The target is phage tail protein gpX from Desulfarculaceae.

Target sequence: MSARRHITSQGQTWDQIAHAIWGREDMTHHLLAANPSHRRTVIFAAGVELIVPALTPPASEEPPPWQQR

Starting binder: SNYDLFNFPFEEMSVENLVYNFPILNHVPKSDPLYPAAKRAARKLKKAIKKKAKSKKELKKIAKKLYKRKTFRKKYKSPDELFEDIMQ

The two are predicted to dock like this:
């Protein structure tokens, strides 16, 4: 199973990209871990290719949403 | 250990870049497999920020600037909360 790729748009930041991919800024650290050569970058130019790690939703480790009360 | 999963090039990063990354790694939930590495990296980021920043006023300015980003408004109730999180 090959890793997915994300091609940046001009002005994207790590948290915006995580939101675009997974709808979750709290998964940004997974992008950082997968792309060590870009860790000094805050604002991306257009056309940068990032590796998107295959992540399973944390439902296997977290209770279902209806049990969060 | 000198090997961190995140391995930031601290000498090449500005205080502003370091402050950008701190809330990302400091807000990783305990259930995440990267939590131990993220917490270690967040502690190193705090030390680097405190070493490189010229003053607490500079840090407050950076925290206010970062807080203008909508994404980080969801993580902190105010730029002072972000500043205190760095300094604790």
């Amino acid at each position: 199973m090959s890793a997915r790729r994300h091609i940046t748009s001009q002005g994207q930041t790590w948290d915006q990209i995580a939101h675009a991919i997974w709808g979750r800024e709290d998964m940004t650290h997974h992008l950082l871990a997968a792309n060590p050569s870009h860790r000094r970058t805050v604002i991306f130019a257009a056309g940068v290719e990032l590796i998107v790690p295959a992540l399973t939703p944390p439902a296997s480790e977290e209770p279902p949403p209806w049990q969060q009360r | 250990s000198n090997y961190d999963l995140f391995n930031f090039p601290f000498e090449e990063m500005s205080v502003e870049n370091l402050v950008y990354n701190f809330p990302i790694l400091n807000h990783v939930p305990k259930s995440d497999p990267l939590y131990p590495a993220a917490k270690r990296a967040a502690r190193k980021l705090k030390k680097a920020i405190k070493k490189k920043a010229k003053s607490k006023k500079e840090l407050k300015k950076i925290a206010k600037k970062l807080y203008k980003r909508k994404t980080f408004r969801k993580k902190y109730k105010s730029p002072d909360e972000l500043f205190e999180d760095i300094m604790q």

Every structure and binding effect here is computed rather than measured.

Q: Is the candidate with D32->N and R69->G predicted to be a poorer binder than the starting design?

A: Yes, far poorer. In the starting binder, loop residue D32 hydrogen-bonds to the target's H29 and H30, and loop residue R69 rests on the target's T13. The edits remove a charge from one and the whole side chain from the other. The candidate has no reliable pose, and either edit could be responsible.

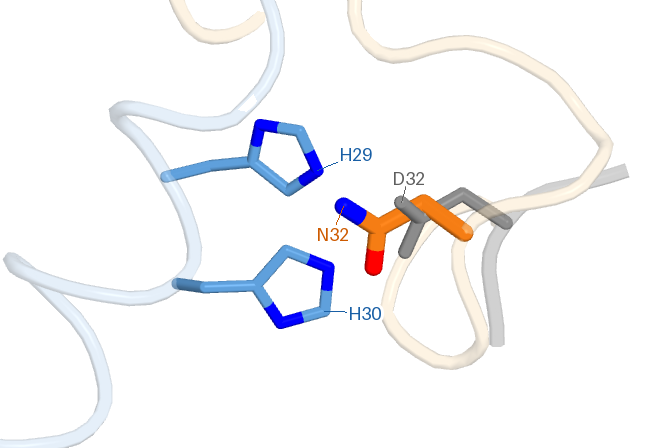
D32->N, overlaid on the earlier pose by target H29 and H30, with the old side chain gray, the new one orange and target residues blue. Each close-up shows one of several predicted models, with close polar atoms joined by dashes; some don't hold up in repeat predictions, and the text doesn't count them.

Q: What do N7->D and S31->G do to predicted target engagement?

A: They probably strengthen it. Both lie in binder loops. N7 only grazes the target's R39, whereas D7 makes a backbone hydrogen bond to it, and an acid may suit this positive neighbour. Position 31 has no lasting contact either way. The binder's P9 also settles against target R39, while its L5 and L25 lose some packing. The credit cannot be divided, and both edits pass into the current lead.

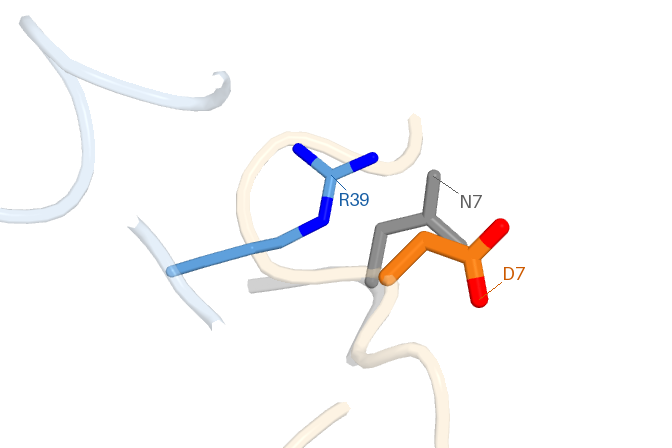
N7->D beside target R39.

Q: True or false: the candidate with Y35->A and R69->M is expected to outperform the current lead.

A: False, it would underperform. Position 35, in the binder's second helix, makes no steady contact before or after. In the current lead, R69 hydrogen-bonds to target T13 and forms a salt bridge with target D15. Methionine keeps the packing on T13 but can replace neither polar link, which may explain the decline despite some new contacts elsewhere.

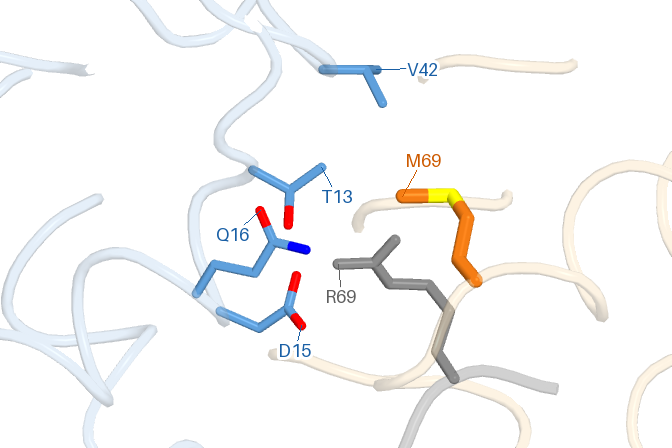
R69->M with target T13, D15, Q16 and V42.

Q: Are E12->A and L25->A predicted to improve on the current lead?

A: No, they are a large step backward. The binder's loop residue E12 forms a salt bridge with target R40, which alanine cannot do. L25, in the first helix, only brushes target H29 and L32, though it might support the binder's fold. No dependable pose emerges to show which loss matters.

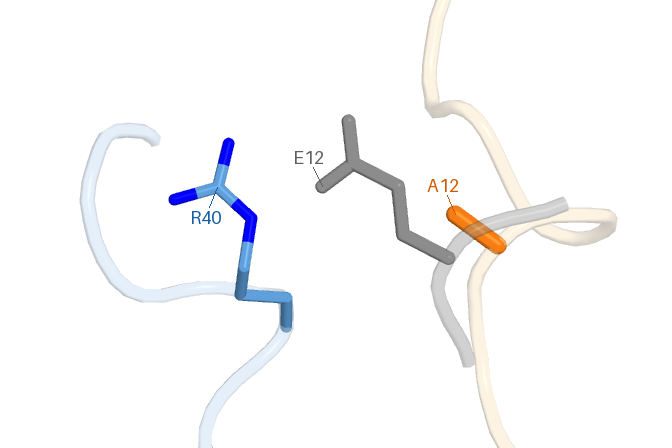
E12->A, overlaid on the earlier pose by target R40.

Q: Would E12->Q and R69->H strengthen the binder's modelled grip?

A: No, they weaken it greatly, and the pose is again uncertain. Glutamine lacks the charge that pairs with target R40, while histidine is shorter than arginine and mostly neutral, a poor partner for target D15. Giving up both salt bridges is a plausible cause.

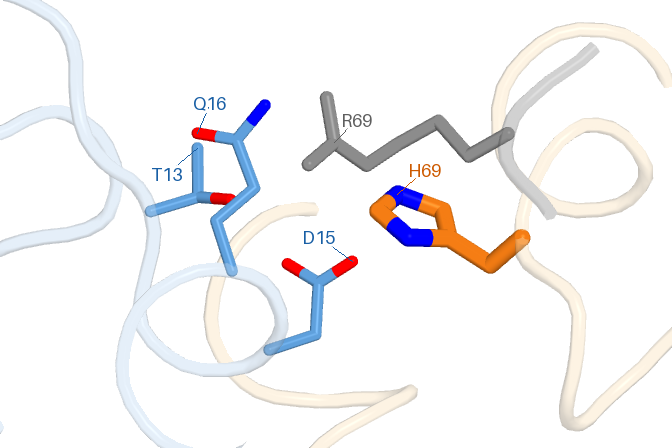
R69->H, overlaid on the earlier pose by target T13, D15 and Q16.

Q: Which is predicted to bind more tightly, the current lead or the candidate with N21->F and F22->Y?

A: The candidate. Both positions are in the binder's first helix. N21 hardly reaches target L32 and V42, but F21 packs against both, and against W14 and R39 too. The ring appears to fill a largely hydrophobic patch that asparagine leaves vacant. Position 22 stays off the interface, so F21 is the likelier contributor, though it is not tested alone. Both edits join the current lead.

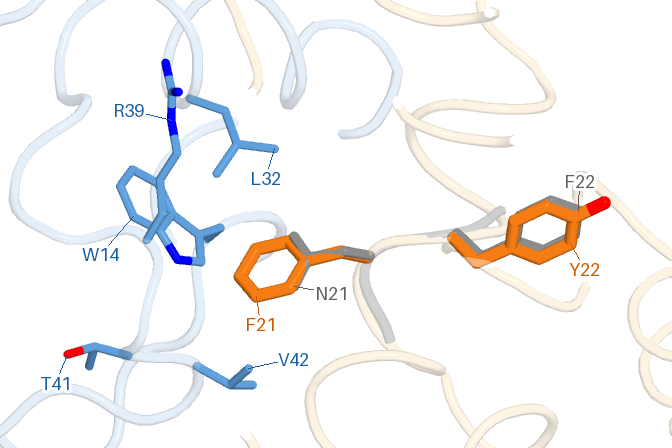
N21->F and F22->Y with target W14, L32, R39, T41 and V42.

Q: Do L5->A and Y20->R make a poorer binder in the prediction?

A: Yes, much poorer. Y20, in the binder's first helix, packs on target W14, D15 and V42, and hydrogen-bonds to D15 and to the backbone at W14 and D15. Arginine merely skims target T13 and V42, suggesting that tyrosine's rigid ring and hydroxyl fit better than a flexible charge. Loop position 5 also loses its backbone hydrogen bond to target R39.

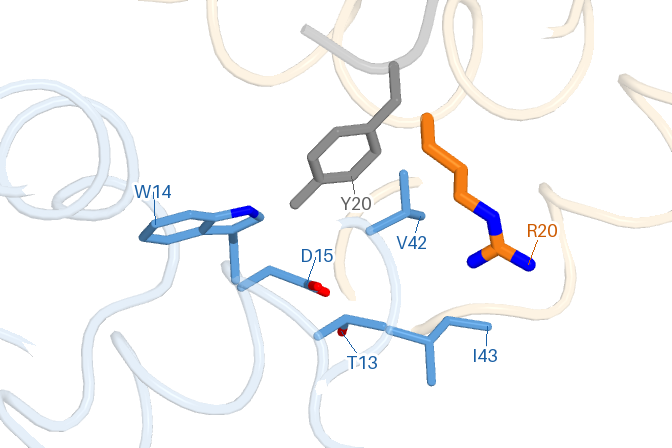
Y20->R with target T13, W14, D15, V42 and I43.

Q: How should F6->H and F8->I affect computed engagement?

A: They probably weaken it. In the binder's opening loop, F6 lies on H29, L32 and A33 of a target helix. The more polar histidine leaves that surface and barely reaches target R39. I8 packs on R39 as F8 does, so position 6 is the stronger suspect, although nearby loop contacts also rearrange.

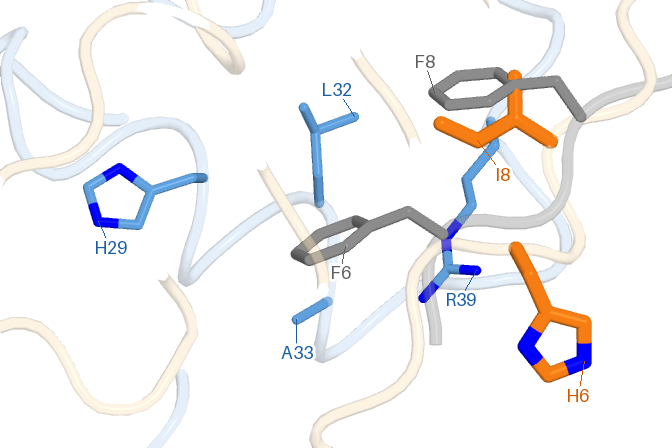
F6->H and F8->I with target H29, L32, A33 and R39.

Q: True or false: with Y22->F and K75->M, the binder would beat the current lead in predicted binding.

A: False, the two would roughly tie. Neither aromatic residue at position 22 holds a target contact, and position 75, in the fourth helix, only grazes target W66 as lysine or methionine. Little seems to be at stake here, and the current lead keeps Y22 and K75.

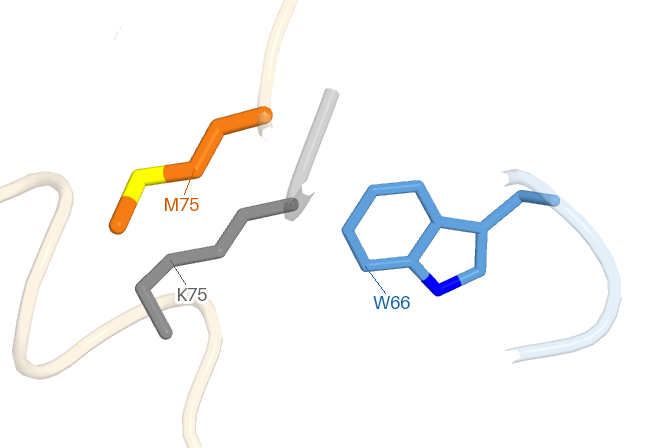
K75->M beside target W66.

Q: Could you say whether E12->Q with K74->I is a predicted improvement?

A: It is a step backward. Q12 still reaches target R40, but with a hydrogen bond in place of a salt bridge. K74, in the binder's fourth helix, pairs with target E25, whereas isoleucine finds no steady partner. Either lost charge pair could account for the decline.

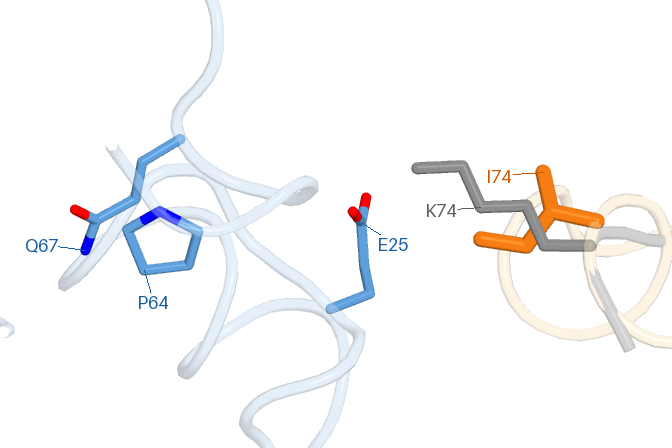
K74->I with target E25, P64 and Q67.

Q: Would V28->Q and K74->I be expected to tighten the grip?

A: No, they loosen it greatly. The salt bridge to target E25 disappears again. The binder's loop residue V28 packs on target H29, and glutamine keeps that contact while adding a hydrogen bond. Yet this candidate fares worse than the previous one, which shares K74->I. That hints at a cost of V28->Q that the contacts do not explain.

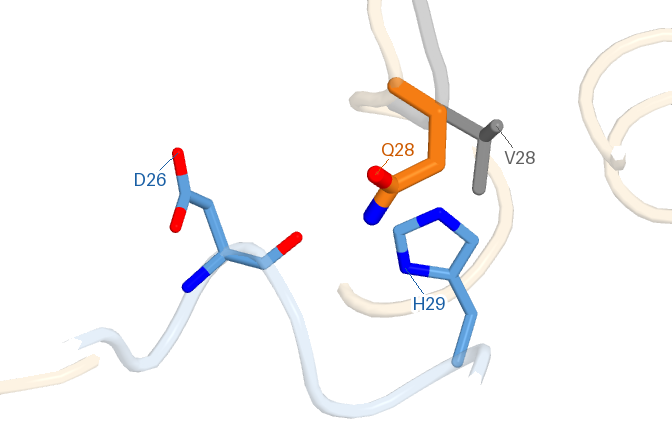
V28->Q with target D26 and H29.

Q: Compare the current lead with the candidate carrying E12->K and R69->E: which has the tighter predicted binding?

A: The current lead. Both binder charges are reversed. K12 puts a positive charge close to target R40, and E69 loses hold of target T13 and D15. Charge mismatch is a reasonable explanation, but it does not tell us why the milder-looking E12->Q and R69->H pair suffers a larger setback.

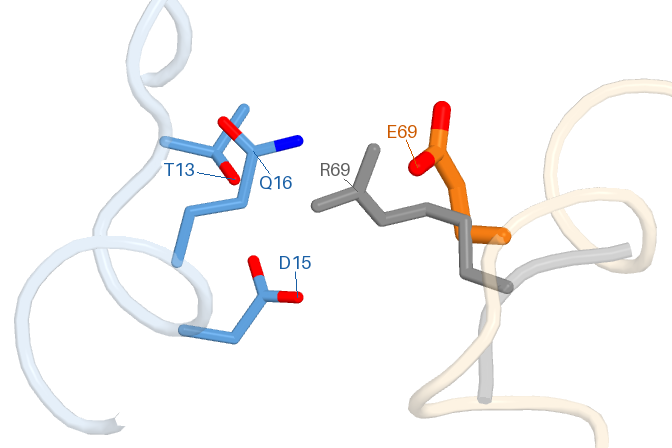
R69->E with target T13, D15 and Q16.

Q: Is the candidate with I24->R and R69->Q computed to be a poorer binder?

A: Yes, by a wide margin. I24, in the binder's first helix, packs on target T28. Arginine instead forms a salt bridge with target D15, while the binder's Y20 loses packing and a backbone hydrogen bond there. Q69 makes no lasting contact. The new bridge seems a poor trade for the links it replaces.

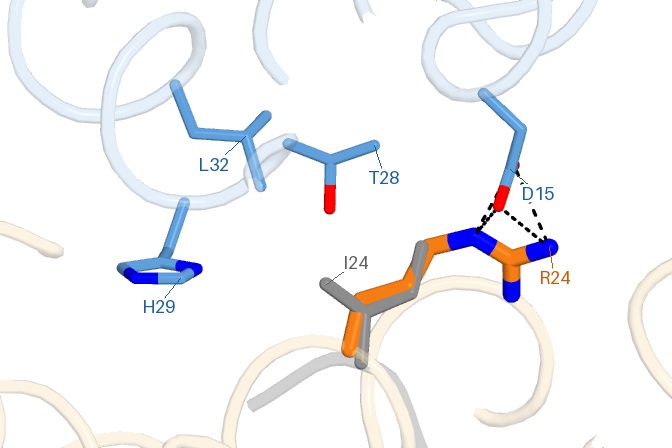
I24->R with target D15, T28, H29 and L32.

Q: What is the predicted consequence of D32->T and T71->K for engagement?

A: Probably much weaker engagement. Threonine at binder position 32 loses the hydrogen bonds to target H29 and H30. In the fourth helix, T71 hydrogen-bonds to target D15, and lysine turns this into a salt bridge. However, the binder's R69 loses its own bridge to D15 and its hydrogen bond to target T13, so the two positive side chains may be competing.

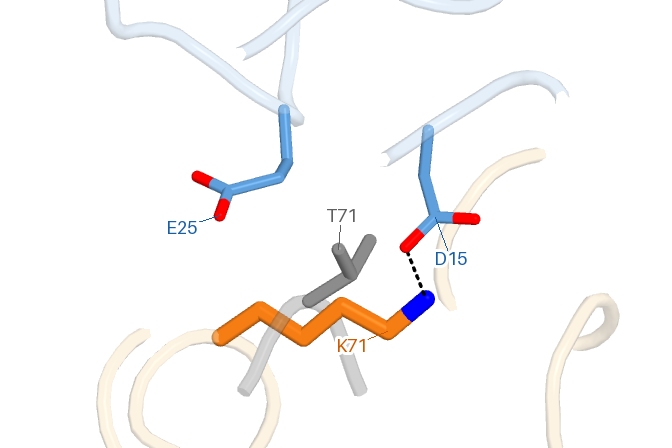
T71->K with target D15 and E25.

Q: True or false: N17->E with G31->N would outperform the current lead in modelled binding.

A: False, it would fall short. Position 17, in the binder's first helix, packs on target V42 with either side chain, and loop position 31 remains out of steady contact. The contacts offer no explanation.

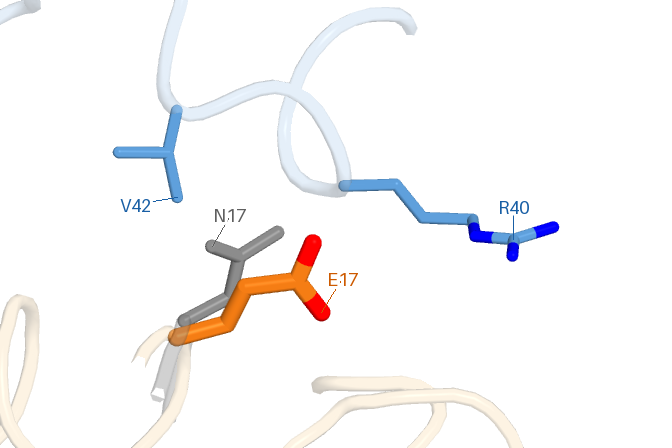
N17->E with target R40 and V42.

Q: Do the predictions make I24->T with L34->A an improvement on the current lead?

A: No, a major step backward. T24 keeps the packing on target T28 and adds target H29. L34, in the binder's second helix, covers target H29 and H30, but alanine scarcely touches H29. The pose also shifts, perhaps because the smaller side chains seat the binder less well on this target helix.

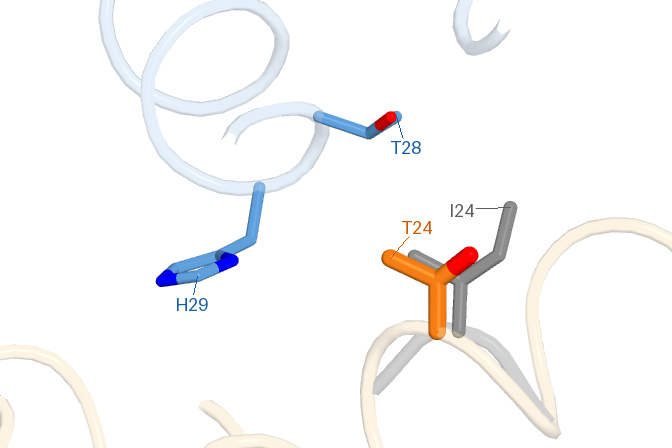
I24->T by target T28 and H29, with the old binder overlaid on the new pose.

The best design overall carries N7->D, S31->G, N21->F and F22->Y. It is predicted to bind far better than the starting design, with a confidently modelled interface.

Final binder: SNYDLFDFPFEEMSVENLVYFYPILNHVPKGDPLYPAAKRAARKLKKAIKKKAKSKKELKKIAKKLYKRKTFRKKYKSPDELFEDIMQ

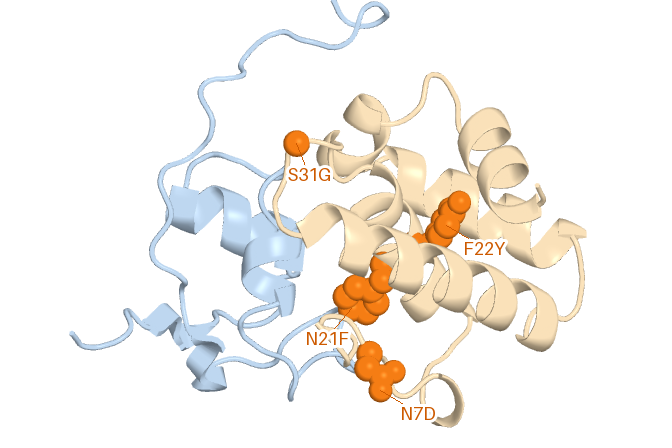
The final complex, with the target pale blue, the binder pale orange and side chains that differ from the start as orange spheres.

Because the edits come in pairs, lessons about single positions are inferences. The predictions favor aromatic side chains at the heart of the interface: the binder's F21 against target W14, L32, R39 and V42, its Y20 packing and hydrogen-bonding at target W14 and D15, and its F6 on target H29, L32 and A33. Along that same target helix, they favor nonpolar packing from the binder's I24, V28 and L34, with its D32 hydrogen-bonding to the two histidines.

Around this core, they favor matched charges: binder E12 with target R40, binder R69 with target D15, and binder K74 with target E25. The binder's small, polar T71 shares D15, and backbone hydrogen bonds tie its L5 and D7 to target R39. Binder positions 22 and 75 appear more tolerant.

The predictions disfavor neutralizing or reversing the paired charges, shrinking the nonpolar side chains or making them polar, and bringing new positive residues toward target D15 at the expense of its existing partners.